# A nanobody interface on a Streptomyces glyoxalase

The binder, a 114-residue nanobody, covered a patch of strands and loops on a glyoxalase from an unclassified Streptomyces, with helical residues at its margins. This surface mixed hydrophobic side chains with charges of both signs. All structures and binding outcomes were computed rather than measured.

Target: MTILKTYARLWADDMDASLPLLRQLVGGEPDLRFAFDSIELAAIGDFLVIAGPAEQRARYTHASATVVVSDLDELSARLAASGGRITAPEATGPTGRYLYARHAGGAEVEYVEWVPELVSRITP

Starting binder: QVQLVESGGGLVQAEGSLRLSCLVSGDIFSGYAMGWYRQAPGKQREFVARIFSNGATNYADSVRGRFTISKDNSKKTLYLQMGSLQPEDTAVYYCRLINFDEYWGQGTQVTVSS

Backbone model:
């Protein structure tokens, strides 16, 4: 099991307003952009921008990061062995399988296993 | 390859109505959003309306209540119904799709005469 990419979450009102600075700072375009429910998401550099009205994006503010892993089942086993808890059951979204977890120390993180097509965008 | 083709633009009198269409060709995955943007001469392209794959919509304040975005999944077509048109709505209207990448159409001209 490998961590393929770690994204720090940024919560924003508007994607179009958010991306210009990040493009400049990162020196590139997003790895991908997609929508989930009624919000837009963009993975750019080491950031995941989650944009939409405050009420709609509020469900994402409890987790500080999104971590792309090569094997979500192995991640889950290691989490349980370390005293962590799954705080939202595994589900499938546009990018692949995901879950939310609280680490023993209190941090809350989304873990996701991307489909192979999207993994190629973040591996050399 | 995904392509977007707008149609339905033209000349219309103030207070008139017009319906824009955007035909999407190519493969689309779940987790998409579609929308309309517009650009008047000498101005930056601005957001008009957005619809998500689940049907939720957002509108710019300047068009709320006058424009309606919708989609027909079976026809792979995005629509913008524009009512109560004013001269300041004059612009090239662009269809946009977000589906892992960002795609734009070539635009269709809408001209609202006084």
């Amino acid at each position: 099991m490998t961590i393929l990419k770690t994204y720090a979450r940024l919560w924003a009102d508007d994607m179009d307003a958010s991306l210009p600075l990040l493009r400049q700072l990162v020196g590139g375009e997003p790895d991908l952009r997609f929508a989930f429910d009624s919000i837009e998401l963009a993975a750019i550099g080491d950031f995941l921008v989650i944009a939409g009205p405050a009420e709609q994006r509020a469900r994402y503010t409890h987790a500080s990061a999104t971590v792309v892993v090569s094997d979500l089942d192995e991640l889950s086993a290691r989490l349980a062995a370390s005293g962590g808890r799954i705080t939202a059951p595994e589900a499938t979204g546009p990018t692949g399988r995901y879950l939310y977890a609280r680490h023993a120390g209190g941090a809350e993180v989304e873990y996701v296993e991307w489909v192979p097509e999207l993994v190629s965008r973040i591996t050399p | 390859q995904v392509q977007l083709v707008e149609s339905g633009g033209g000349l219309v009198q103030a207070e008139g109505s017009l319906r824009l269409s955007c035909l999407v060709s190519g493969d689309i995955f779940s987790g998409y959003a579609m929308g309309w943007y517009r650009q008047a001469p000498g101005k930056q392209r601005e957001f008009v309306a957005r619809i998500f794959s689940n049907g939720a919509t957002n509108y710019a304040d300047s068009v709320r209540g006058r424009f309606t975005i919708s989609k027909d999944n079976s026809k792979k077509t995005l629509y913008l119904q524009m009512g109560s048109l004013q001269p300041e709505d004059t612009a090239v209207y662009y269809c946009r799709l977000i589906n892992f990448d960002e795609y734009w159409g070539q635009g269709t001209q809408v001209t609202v005469s006084s």

Numbering is sequential along each chain and follows no antibody scheme. The starting binder was the first lead.

## CDR3 and its partner loops

The first variant, I98V, shortened a CDR3 side chain that lay against target R33 and F34. Its predicted association with the target was favored over that of the starting binder, and it became the current lead. Valine kept both contacts, so they did not explain the gain.

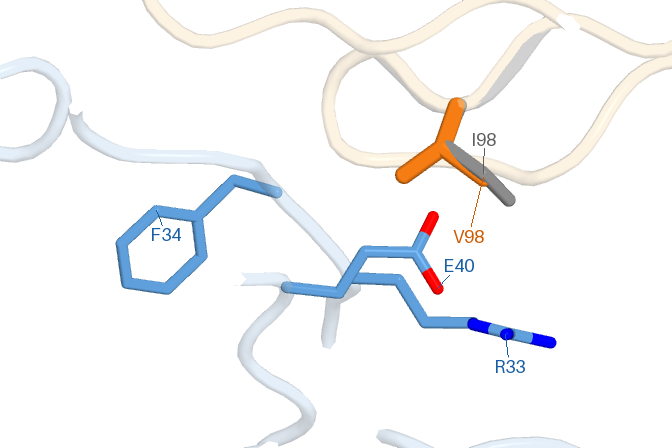
I98V beside target R33, F34 and E40, with the old side chain gray, the new one orange and target residues blue. In every panel, a dashed line is a polar contact in that particular model; the text counts only contacts that most of the models share.

F100Y added a hydroxyl to a ring that rested on target F34, P94 and L118, at a position whose backbone hydrogen-bonded to R33 and R121. Predicted binding stayed about level, and the lead was unchanged. Tyrosine kept those bonds, touched L32 and L118, and hydrogen-bonded to the P94 backbone, perhaps offsetting lost packing against F34.

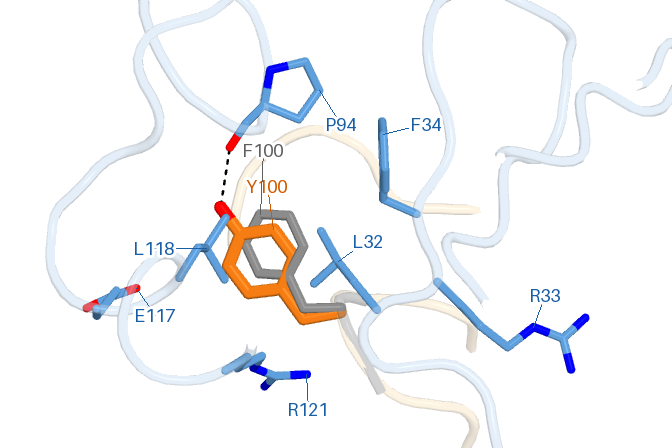
F100Y with target L32, R33, F34, P94, L118 and R121.

S30N/F100V replaced the same ring along with a CDR1 serine that grazed target P94. Computed binding came out far weaker than for the lead. V100 still touched F34 and L118 but missed P94, and binder R50 and F52 lost their packing with target E40, although new hydrogen bonds formed to A35 and D37. Valine was probably too small, but S30N may have contributed.

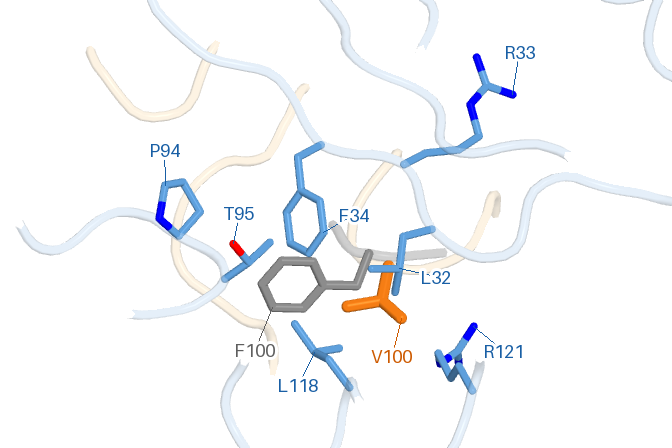
F100V with target F34, P94, L118 and R121.

F52Y/F100Y combined the earlier tyrosine with another in CDR2, where F52 covered target A35, S38, I39 and E40. The pair left the nanobody a far weaker predicted binder. Y100 behaved as before, while Y52 and binder R50 no longer lay against E40. Since F100Y alone was neutral, suspicion fell on F52Y or the combination.

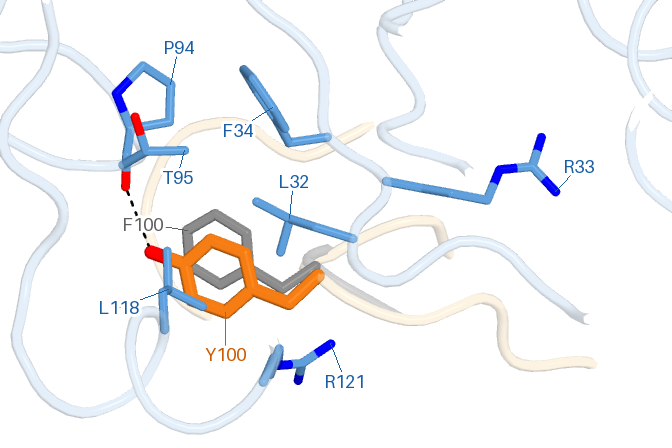
F100Y with target L32, R33, F34, P94 and L118.

F100P/E102D removed the F100 ring and shortened a glutamate that formed a salt bridge with target R33. This variant was predicted to be a far weaker binder, and no reliable complex emerged. Proline lacks an amide hydrogen and may have broken the backbone pairing with R33, but the mutations' effects could not be separated.

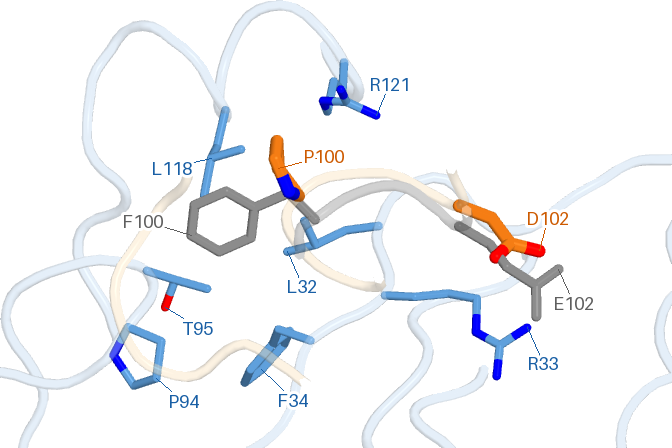
F100P and E102D with target R33, F34, P94, L118 and R121.

S30A/V98P changed the serine near target P94 and the valine against R33 and F34. Predicted association was strongly disfavored relative to the lead, and the binder's placement was uncertain. Proline may have distorted CDR3, although S30A was not tested alone.

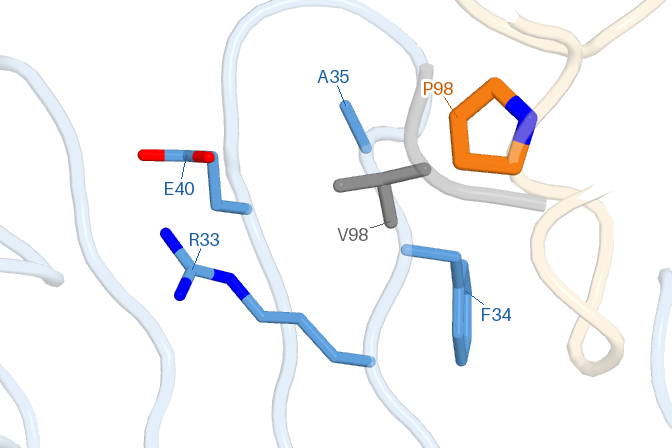
V98P with target R33, F34, A35 and E40.

F100N put a small amide in place of the ring against target F34, P94 and L118. Predicted binding fell sharply, with no dependable pose. As a single mutation, it suggested that this hydrophobic patch needed a large, mostly nonpolar partner.

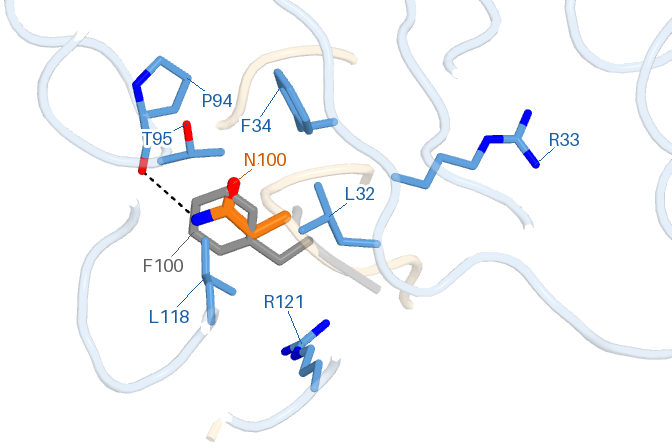
F100N with target F34, P94, L118 and R121.

## CDR1 and the base of CDR3

G31I introduced a branched side chain at a glycine whose backbone hydrogen-bonded to that of target A35. Computed binding came out far weaker, and the complex could not be modelled with confidence. The close backbone approach may have depended on glycine's small size or flexibility.

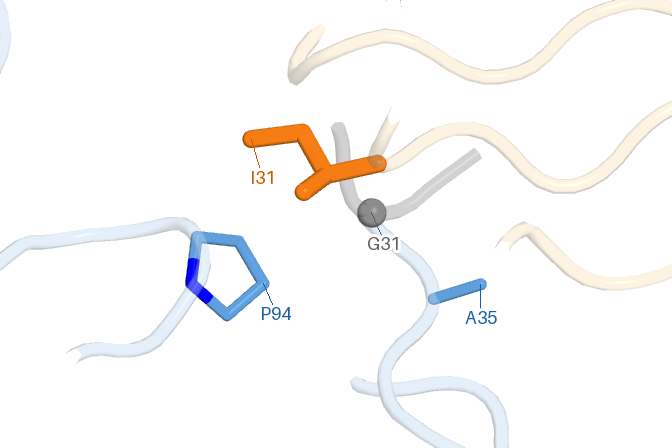
G31I with target A35 and P94.

G31Q/R96I replaced that glycine and a CDR3 arginine that formed a salt bridge with target E40 while lying near the like-charged R33. These mutations left a far weaker predicted binder. Q31 touched F36 and P94 and hydrogen-bonded to the target's D37 backbone instead of A35, while I96 made no lasting contact. Either the lost backbone bond or the lost salt bridge could have been responsible.

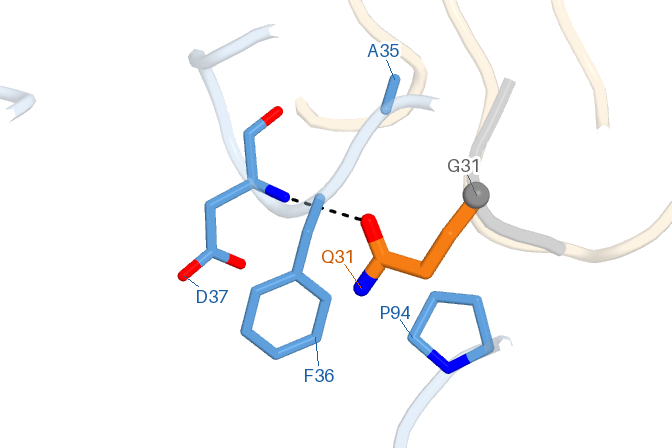
G31Q with target A35, F36, D37 and P94.

R96Y changed only the arginine paired with target E40. The variant was predicted to be a far weaker binder. Tyrosine merely brushed R33, and binder G31, F52 and V98 lost contacts with target A35, I39 and F34, respectively. The arginine's attraction to acidic residues apparently outweighed any repulsion from R33 and helped seat the other loops.

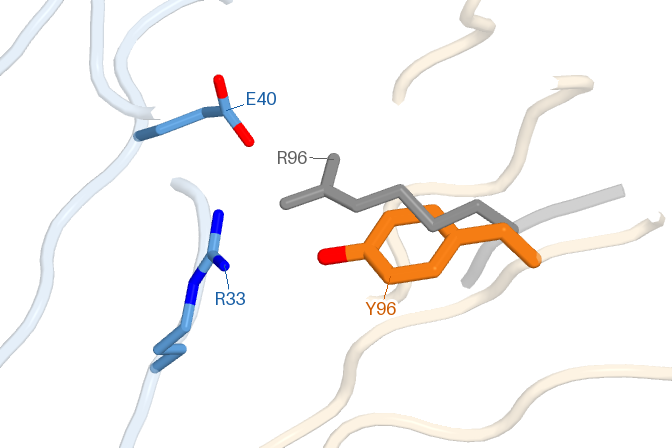
R96Y with target R33 and E40.

## CDR2 against target residues 35 to 40

F52L/N99S replaced the ring covering target A35 and S38 to E40, together with an asparagine that lightly touched R33. Predicted association was strongly disfavored, and no trustworthy pose was found. Losing the broad aromatic face was a plausible cause, though N99S could not be excluded.

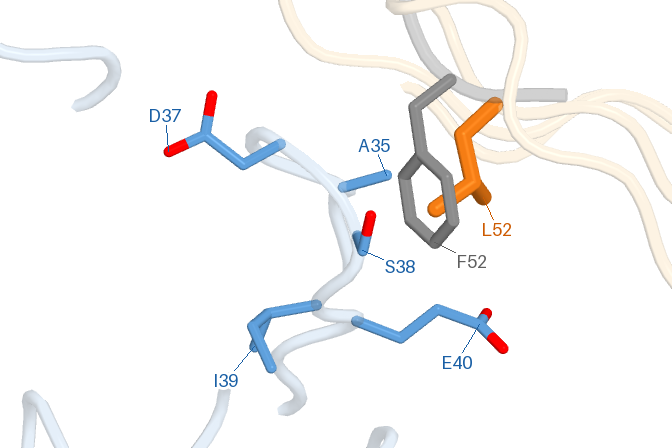
F52L with target A35, S38, I39 and E40.

F52T/R96L removed both that ring and the arginine's salt bridge to target E40. Predicted binding fell steeply. T52 touched A35 and hydrogen-bonded to the target's D37 backbone, but L96 found no stable partner. A new salt bridge from binder E102 to target R23 evidently did not compensate, and neither mutation could be blamed individually.

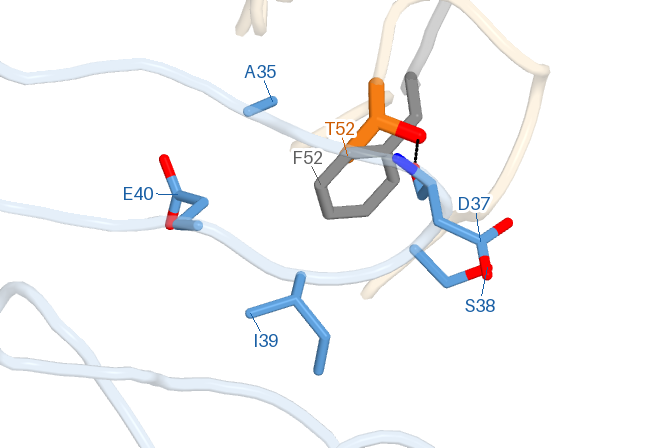
F52T with target A35, D37, S38, I39 and E40.

F52Y was then tested alone at the ring spanning target A35 to E40. Computed binding came out weaker than for the lead, though less so than with F52Y/F100Y. Tyrosine reached D37, but both it and binder R50 again lost packing with E40, suggesting that the hydroxyl shifted the ring unfavorably.

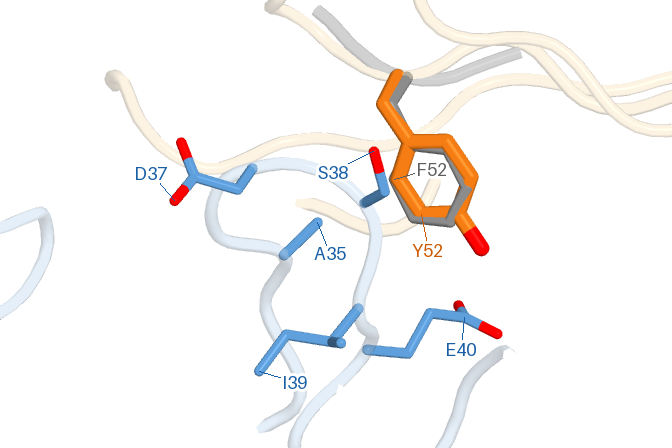
F52Y with target A35, D37, S38, I39 and E40.

## CDR1 and CDR3 along the target strand

A33L/V98I enlarged a CDR1 alanine that only grazed target A35 and E40, and restored the original isoleucine beside target R33 and F34. The result was a stronger predicted binder, which became the current lead.

Binder L33 lay against E40, and I98 touched R33. Binder R96 gained a salt bridge with target D16, while R50 lost its packing with E40 and F100 its hydrogen bond to R121. Because this variant differed from the start only by A33L, the gain over the start belonged to leucine, which probably filled space that alanine had left open.

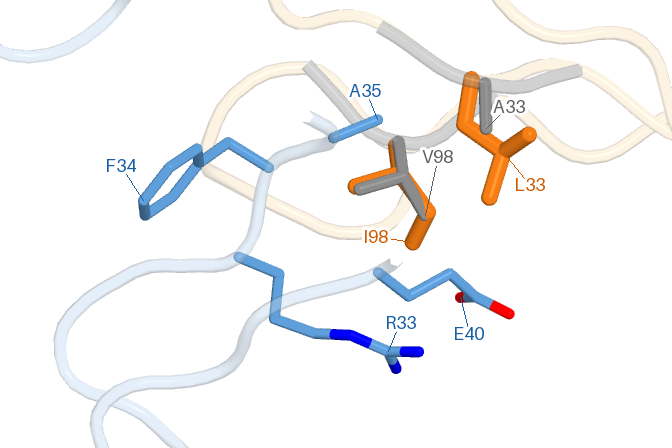
V98I and A33L with target R33, F34, A35 and E40.

F100Y was retested on the new lead, where the ring contacted target L32, F34, P94 and L118. The variant was predicted to be about as effective a binder and was not carried forward. Tyrosine kept F34, L118 and the backbone bond to R33, and hydrogen-bonded to the P94 backbone, again apparently an even trade for lost packing.

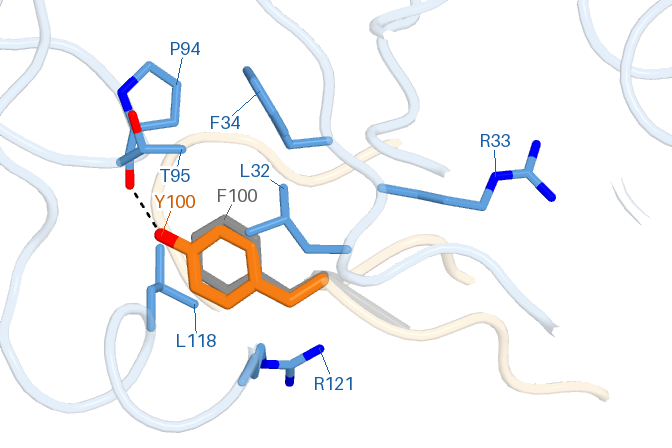
F100Y with target L32, R33, F34, P94 and L118.

G31E placed an acid at the glycine bonded to the backbone of target A35. Predicted association was disfavored relative to the lead, which was retained. E31 made no persistent target contact, although binder F100 regained its bond to R121. As with isoleucine and glutamine, the side chain seemed to hinder the approach to A35.

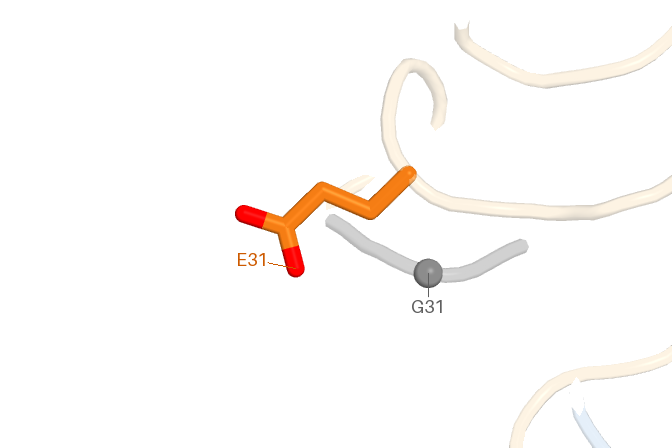
G31E, with the old binder laid onto the new pose and no target residue close enough to be drawn.

## What the target favored

The best design was the starting binder with A33L alone. It was predicted to bind far better than the start, with a confidently modelled interface.

Final binder: QVQLVESGGGLVQAEGSLRLSCLVSGDIFSGYLMGWYRQAPGKQREFVARIFSNGATNYADSVRGRFTISKDNSKKTLYLQMGSLQPEDTAVYYCRLINFDEYWGQGTQVTVSS

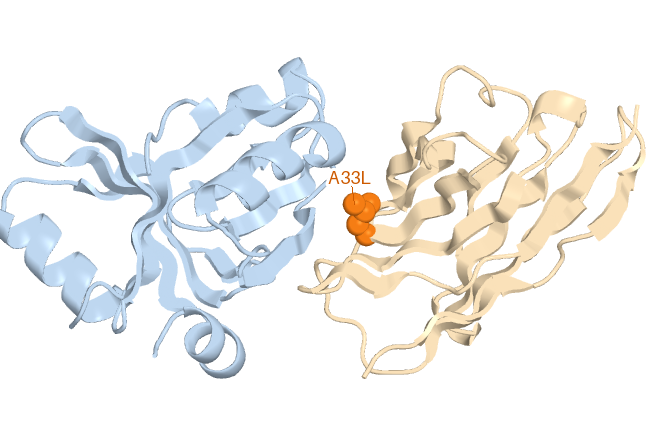
The final complex, with the target pale blue, the binder pale orange and the A33L side chain as orange spheres.

The predictions favored a binder that paired its backbone with target R33 and A35, through position 100 and a glycine at 31. Position 100 needed an aromatic ring, phenylalanine or tyrosine, over the target's hydrophobic patch around F34, P94 and L118. Phenylalanine was preferred at binder position 52, and leucine over alanine at 33, both against target E40. At 98, valine outperformed isoleucine in the starting binder but was never tested with L33.

Complementary charges completed the modelled interface: binder R96 with target D16, R50 with E40, D101 with R121, and E102 with R33. Of these, only R96 was tested alone. The predictions argued against replacing that arginine with an uncharged residue, adding bulk at 31, adding a hydroxyl at 52, or shrinking the ring at 100. Smaller residues at 52 and prolines at 98 or 100 also fared poorly, though only in paired mutations.